# Mutating a minibinder against a ribbon-helix-helix antitoxin

The target is a ribbon-helix-helix domain protein from Eubacteriales, the antitoxin component of a toxin-antitoxin system.

Target sequence: MTGRNIARYMRLDRLIPELKDAVDKGTLAMVAAVDLSYLNVKMQKLIQQVAEAEGKKLKSKQALELRKMGKEITKEGIESVLVGKERKKPQSVSAKLPVELYEKYFAQTDAGAVQEILEKALEGYFGKEAAGVWQGRS

Starting binder sequence: SNAANMAYIIVKLILKEKKAAPGKPLSKIARFYIDLALQMLRNSKDAGSKRFRRARRILRKLKKSKSPKERIRLLEEALEILAQ

Co-folded model of the target and the binder:
């Protein structure tokens, strides 16, 4: 470890007790904690509160992103960093439709309505196979 | 010389933490700070000196100590040696 890295790690003393405890419990990596130590107490508390409310462990890249935000940190920004990294399982996937198929079924449909139509069609298709079971109560 | 000054600062930070919460075990951050101070004293040109060997011995004993009062005594002894 170089002498320059030593000065960086000495900043760990500036962590709020809650973040020091997270390092002790292993829920916050030491490298991530160093990056958070550059933020003021108010920002550190906000980050800890948001991470706890989201049930998320703060990852090293997320800590670096938050440090780069610095004085521009907001609750919404913290939520975006934590949720965006952890919950970016894609909220959507892309599938390529042949142009002929798209034109056949969606040419007269507003682009905003395509998703709703697809949702109903998929519910109909997969629901009919399961709905044959569901429809058994009728 | 720089090594002793930096190690002194590090040990002083640990002592401040331990005086505020003497009953708690050494935190992971405190243990990292001890290892950092040991590294600095070991990599110094004065690593073979009696002063640095004594300081390192005290810091290694501190890592193993389970007594809050012993930890504070060891920290204060290390500061005294590093201040010379």
């Amino acid at each position: 470890m170089t002498g320059r890295n030593i000065a960086r790690y000495m900043r760990l003393d500036r962590l709020i007790p809650e973040l020091k405890d997270a390092v002790d419990k292993g829920t916050l990596a030491m490298v991530a904690a160093v990056d958070l130590s550059y933020l003021n107490v108010k920002m550190q508390k906000l980050i800890q509160q948001v991470a706890e409310a989201e049930g998320k462990k703060l990852k090293s890249k997320q800590a670096l992103e938050l440090r780069k935000m610095g004085k521009e940190i907001t609750k919404e920004g913290i939520e975006s960093v934590l949720v965006g990294k952890e919950r970016k399982k894609p909220q959507s996937v892309s599938a390529k439709l042949p142009v002929e198929l798209y034109e056949k079924y969606f040419a007269q449909t507003d682009a905003g309505a395509v998703q709703e139509i697809l949702e109903k069609a998929l519910e109909g298709y997969f629901g009919k196979e399961a709905a044959g079971v569901w429809q058994g109560r009728s | 010389s720089n090594a002793a000054n930096m190690a002194y600062i590090i040990v002083k930070l640990i002592l401040k933490e331990k005086k505020a919460a003497p009953g708690k075990p050494l935190s992971k951050i405190a243990r990292f700070y001890i290892d950092l101070a040991l590294q600095m004293l070991r990599n110094s040109k004065d690593a073979g000196s009696k002063r640095f060997r004594r300081a390192r011995r005290i810091l290694r004993k501190l890592k193993k100590s389970k007594s809050p009062k012993e930890r504070i005594r060891l920290l204060e002894e290390a500061l005294e040696i590093l201040a010379q």

All structures here are computed models of the complex, and all binding outcomes are predictions drawn from them, not measurements.

1. The starting binder is the first reference. On its second helix, I29 rests against target L12 and K20, while Y33 touches target M10 and hydrogen-bonds to the backbone of Y9, M10 and D13. Binder R54, on the third helix, has no lasting target contact. Is I29K/Y33L/R54K affinity-enhancing, affinity-reducing or neutral? It is predicted to be strongly affinity-reducing, and is discarded. The model finds no reliable binding arrangement. Losing the tyrosine's hydrogen bonds while adding charge at a packing position is a plausible cause.

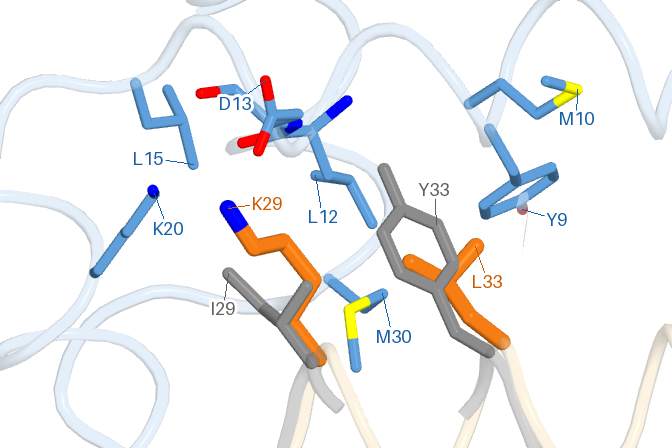
I29K/Y33L overlaid on the reference pose near target Y9, M10, L12 and K20, with old side chains gray, new ones orange and target residues blue. The close-ups each come from a single predicted structure, whose polar contacts are dashed; the discussion ignores those that don't recur across predictions.

2. Binder I10, on the first helix, lies against target M10. Is the binder improved by I10L? It appears so: predicted binding strengthens, and this variant becomes the reference. Leucine keeps that contact, while binder M6, L13 and Y33 gain contacts with target I6, M10 and Y9, respectively. Moving the side chain's branch point may let its neighbors settle closer.

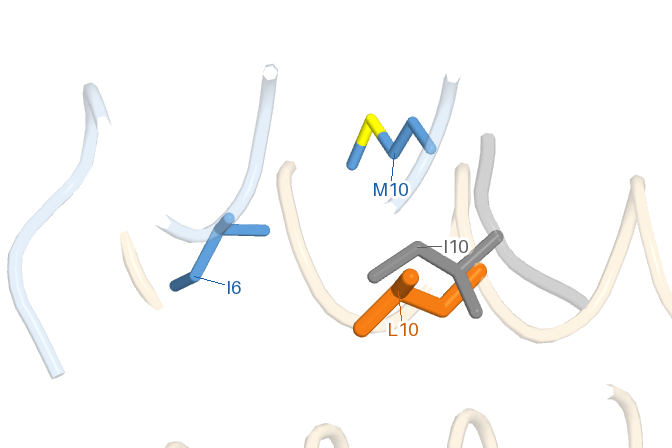
Binder mutation I10L beside target I6 and M10.

3. Binder M40, on the second helix, leans on target I6. Is the binder worse than the reference after M40A? No, it is predicted to bind about the same, and M40 stays. Alanine hardly reaches I6, but binder M6 picks up target G3, which may offset the loss.

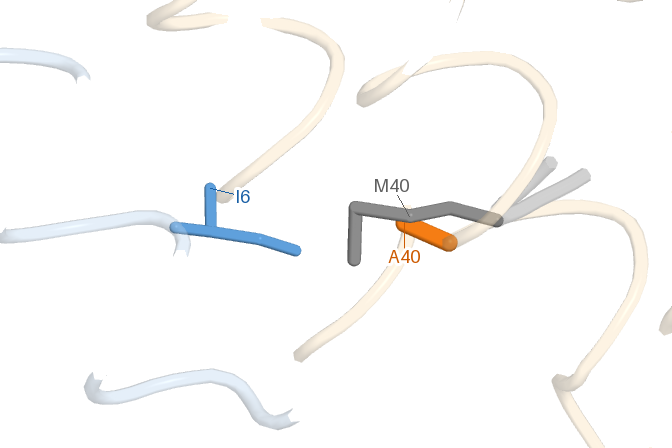
Binder mutation M40A beside target I6.

4. Suppose Q39E is introduced on the binder's second helix, where the glutamine only grazes target M1. What happens to binding? Little change is predicted, so the reference stands. Glutamate is just as marginal a neighbor of M1, suggesting that its charge has little to act on.

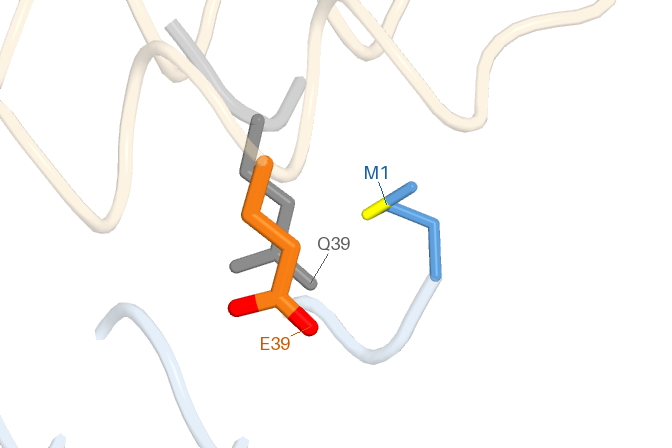
Binder mutation Q39E near target M1.

5. On the binder's first helix, I9 contacts target M10, and L13 contacts target M10 and D13. On its second, F32 sits against target Y9 and M30. How should I9M/L13R/F32V be classified? It is predicted to be affinity-reducing, and is not kept. Binder M9 only brushes target M10, while V32 retains the phenylalanine's partners. Binder R13 forms a salt bridge with target D13, but binder K16 loses its own bridge to that residue. The arginine may merely replace an existing ion pair at the cost of packing on M10, although the other mutations could contribute.

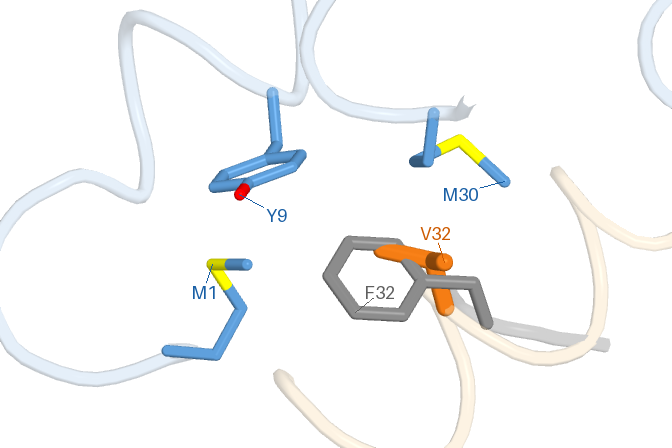
Binder mutation F32V among target M1, Y9 and M30.

6. Binder K16, on the first helix, pairs with target D13. Binder I29 meets target L12 and K20, and binder Y33 both packs against target Y9 and M10 and hydrogen-bonds to their backbone. Is the binder improved by K16I/I29Q/Y33V? It appears not; predicted binding worsens greatly, and the reference is unchanged. No convincing complex emerges. Isoleucine cannot form the salt bridge, glutamine makes a hydrophobic position polar, and valine lacks both ring and hydroxyl, so several losses probably add up.

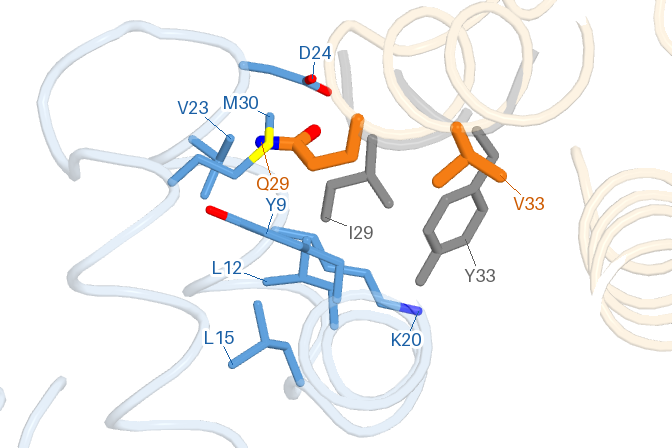
Binder mutations I29Q/Y33V overlaid on the reference pose near target Y9, L12, K20 and V23.

7. Binder I9 packs against target M10. Is the binder worse than the reference after I9G? No, it is predicted to bind better, and I9G joins I10L in the reference. Glycine makes almost no contact with M10 and generally destabilizes helices, so neither the contacts nor helix preference explains the gain.

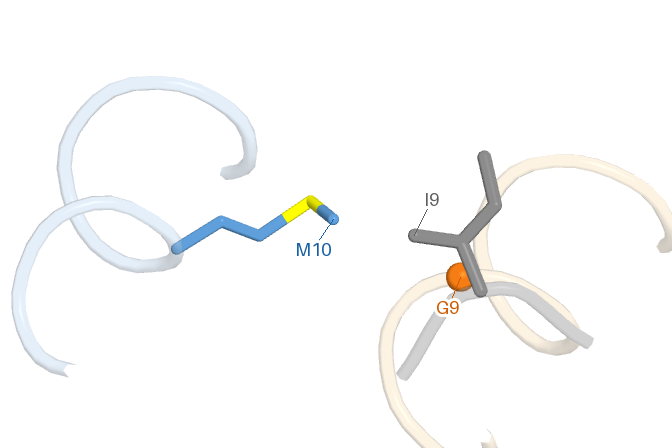
Binder mutation I9G beside target M10.

8. Suppose K16E is introduced, replacing the binder lysine that forms a salt bridge with target D13. What happens to binding? It is expected to weaken, so K16 stays. Glutamate finds no stable partner on the target. Because this mutation comes alone, it is good evidence that the position favors a positive charge over a negative one opposite the aspartate.

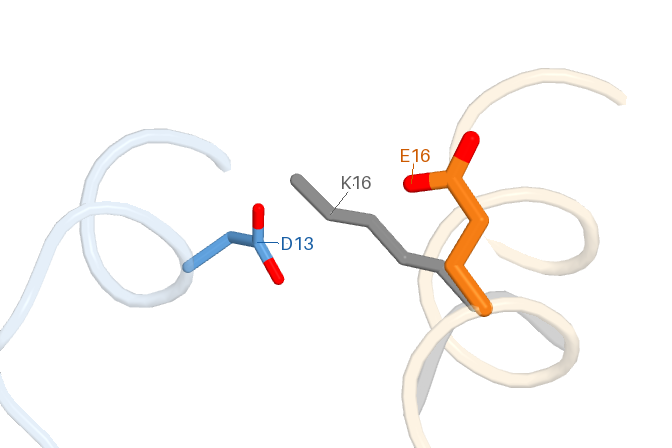
Binder mutation K16E near target D13.

9. Binder L10 touches target I6 and M10, binder L13 touches target M10 and D13, and binder Y33 packs and hydrogen-bonds at target Y9 and M10. Does L10I/L13V/Y33V enhance affinity, reduce it or leave it alone? It sharply reduces predicted affinity, and is dropped. The binder can no longer be placed with confidence. All the new residues branch close to the backbone, which suits helices poorly, and the valines are shorter than what they replace. Together they probably undo the packing around target M10.

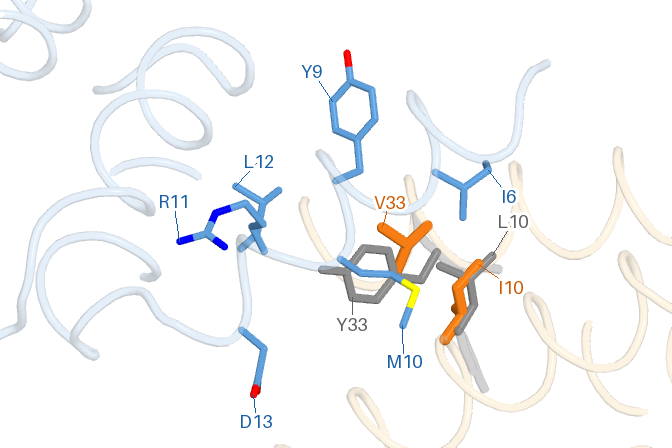
Binder mutations L10I/Y33V with target I6, Y9, M10 and D13.

10. Binder M40 still contacts target I6 in the reference that carries G9. Is this binder improved by M40A? It appears not; predicted binding hardly changes, and methionine is retained. Alanine only skims I6, and binder L36 loses its contact with that residue too. This part of the interface seems to tolerate looser packing.

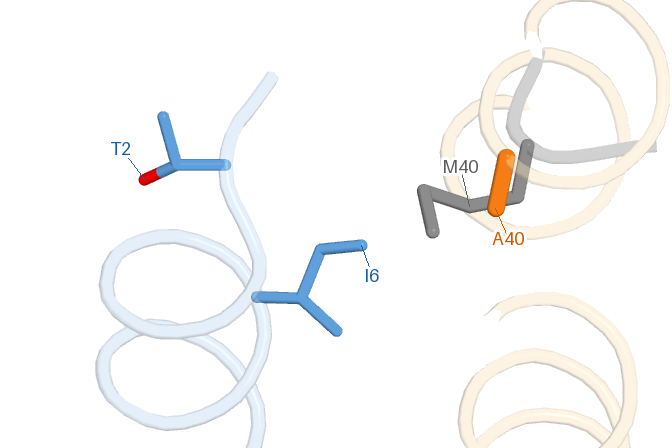
Binder mutation M40A near target T2 and I6.

11. Binder L13 lies against target M10 and D13, binder I29 against target L12 and K20, and binder Y33 against target Y9 and M10, whose backbone it hydrogen-bonds. Is the binder worse than the reference after L13V/I29S/Y33T? Yes, it is predicted to bind far worse, and the variant is set aside. There is no trustworthy pose to inspect. Every side chain shrinks, and serine and threonine offer little nonpolar surface, so lost packing is a likely cause.

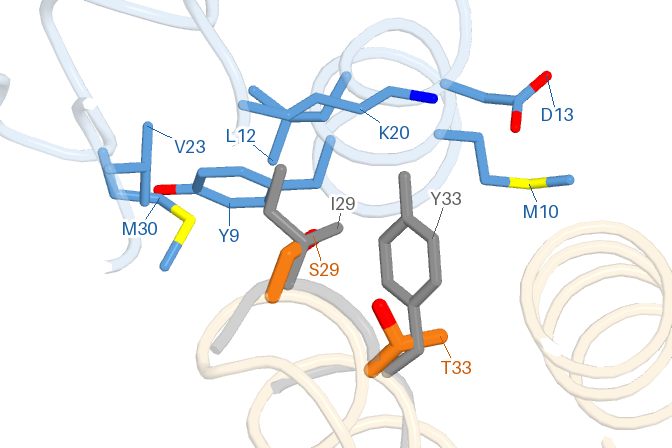
Binder mutations I29S/Y33T overlaid on the reference pose near target Y9, M10, L12 and K20.

12. Suppose Q39E is introduced into the current reference, where Q39 has no persistent target contact. What happens to binding? Again the prediction is for little change, and the reference holds. Glutamate makes only glancing contact with target M1, as might be expected of a position at the rim of the interface.

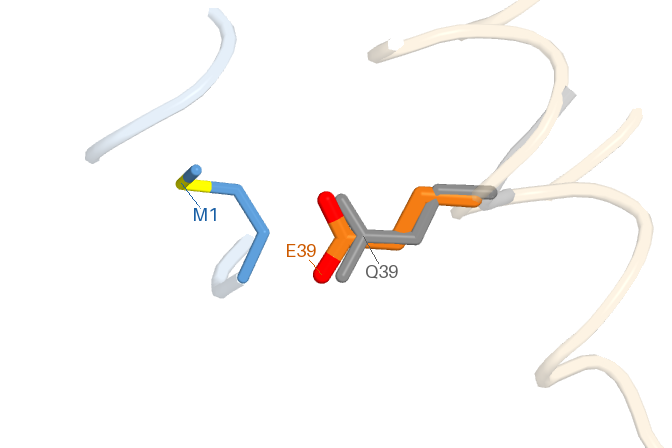
Binder mutation Q39E shown with target M1.

13. Binder Y33 packs against target Y9 and M10 and hydrogen-bonds to their backbone, whereas binder Q39 and the loop residue A47 have no steady target partners. Is Y33W/Q39E/A47G affinity-enhancing, affinity-reducing or neutral? It is predicted to be affinity-enhancing, and all three mutations enter the reference. W33 hydrogen-bonds to the backbone of target Y9 and lies across M10, L12 and D13. Binder E39 grazes target M1, and G47 stays out of contact. Tryptophan is the likeliest contributor, since it offers a broader ring while retaining a hydrogen-bond donor, and Q39E alone is neutral. However, no variant separates Y33W from A47G.

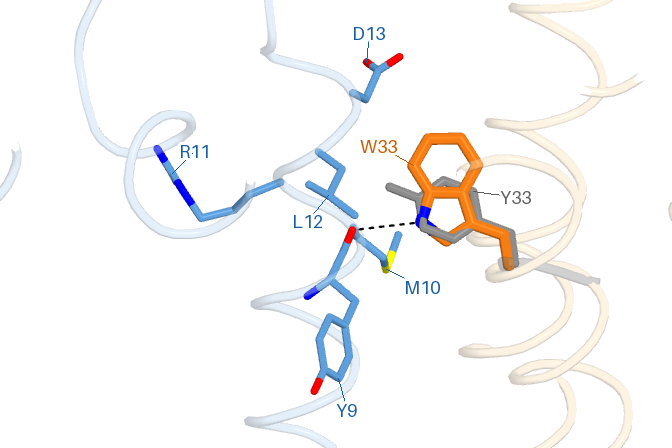
Binder mutation Y33W among target Y9, M10, L12 and D13.

14. Binder L36, on the second helix, contacts target I6 and Y9. Is the binder improved by L36M? It appears not; computed binding is about the same, so leucine stays. Methionine keeps those partners and also reaches target M1. The added contact may be too slight to outweigh the cost of ordering a more flexible side chain.

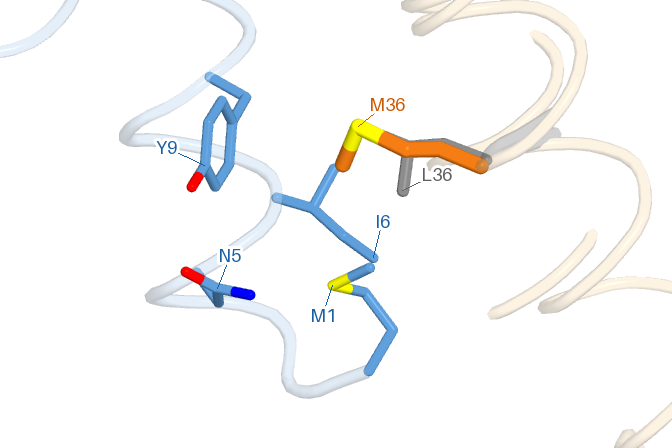
Binder mutation L36M with target M1, I6 and Y9.

15. Binder M6, on the first helix, rests on target I6. Is the binder worse than the reference after M6F? No, it is expected to bind about the same, and the mutation is not adopted. Phenylalanine touches target G3 as well as I6. The site apparently has room for a ring without rewarding it.

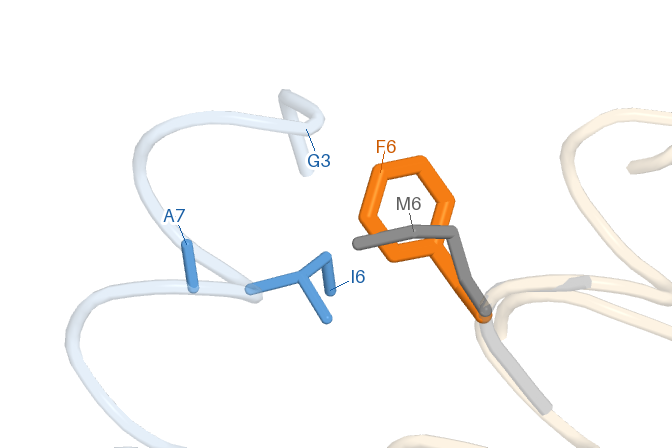
Binder mutation M6F beside target G3, I6 and A7.

16. Binder I29 now contacts target L12, K20 and V23. Binder W33 covers target M10, L12 and D13 and bonds to the Y9 backbone, while P68, on the binder's fourth helix, makes no regular target contact. Suppose I29H/W33K/P68A is introduced: what happens to binding? It is predicted to weaken severely, and the reference remains. The model cannot settle on a bound position. A polar histidine and a charged lysine probably suit the nonpolar surface around target L12 poorly, though an effect of P68A cannot be excluded.

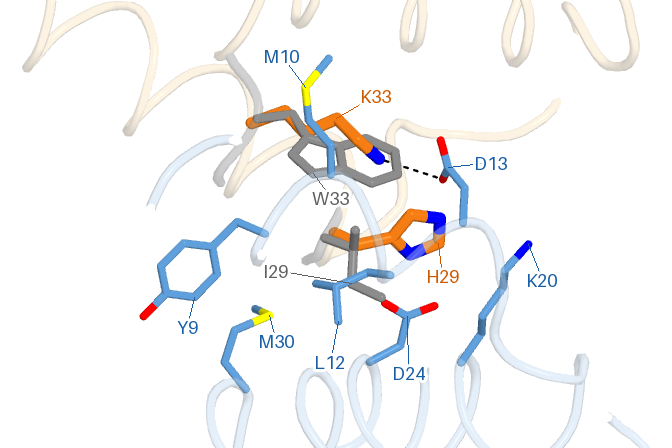
Binder mutations I29H/W33K near target Y9, M10, L12 and K20.

17. Binder L13 sits against target M10 and D13. How should L13M be classified? It is affinity-reducing in the prediction, so leucine is kept. Methionine holds the same partners, but binder L10 loses target I6 and binder W33 loses target M10. Leucine's shape may help its neighbors pack, which would explain why another hydrophobic residue of similar size falls short.

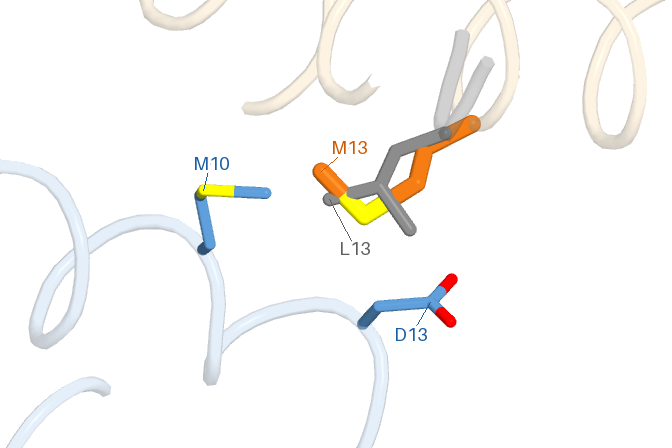
Binder mutation L13M beside target M10 and D13.

18. Binder L13 contacts target M10 and D13, binder K16 packs against that aspartate and forms a salt bridge with it, and binder E39 just reaches target M1. Is the binder improved by L13G/K16E/E39Q? It appears not; predicted binding is far worse, and the variant is rejected. No dependable complex is found. K16E is already unfavorable alone in an earlier reference, and removing the leucine side chain probably compounds the damage. The neutral exchanges at position 39 suggest that E39Q matters little.

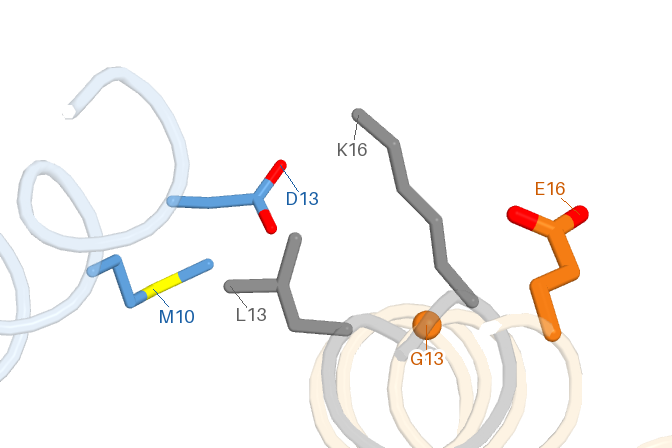
Binder mutations L13G/K16E near target M10 and D13.

The best design is variant 13, which carries I9G/I10L/Y33W/Q39E/A47G and is predicted to bind far better than the starting binder, with a confidently modeled interface.

Final binder sequence: SNAANMAYGLVKLILKEKKAAPGKPLSKIARFWIDLALEMLRNSKDGGSKRFRRARRILRKLKKSKSPKERIRLLEEALEILAQ

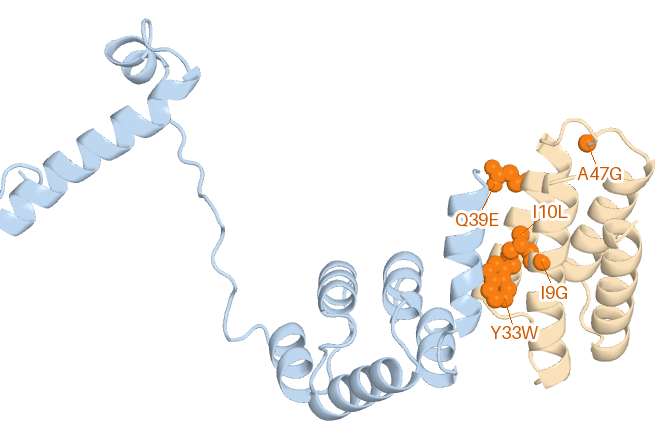
The whole final complex, with the target pale blue, the binder pale orange and side chains that differ from the start as orange spheres.

The predictions favor a binder whose first two helices present a mostly hydrophobic face to target I6, Y9, M10 and L12. Binder position 33 appears to want a large aromatic residue that can donate a hydrogen bond to the target backbone, with tryptophan in the best design. Leucine is preferred to isoleucine at binder position 10 and to methionine at 13, both against target M10. Glycine does better than isoleucine at position 9, for unclear reasons, and lysine at 16 supplies a positive charge opposite target D13. The best design also keeps binder I29 against target L12, K20 and V23, binder F32 against target Y9 and M30, and binder K28 against target V23 and D24, although none is tested alone.

Binder positions 6, 36, 39 and 40 tolerate the single mutations tried, with no predicted gain even when a contact is added. The predictions argue against a negative charge at position 16 and against replacing the leucine at 13. They most strongly disfavor combining those changes, or removing the ring at 33 while making 29 polar or shrinking 13.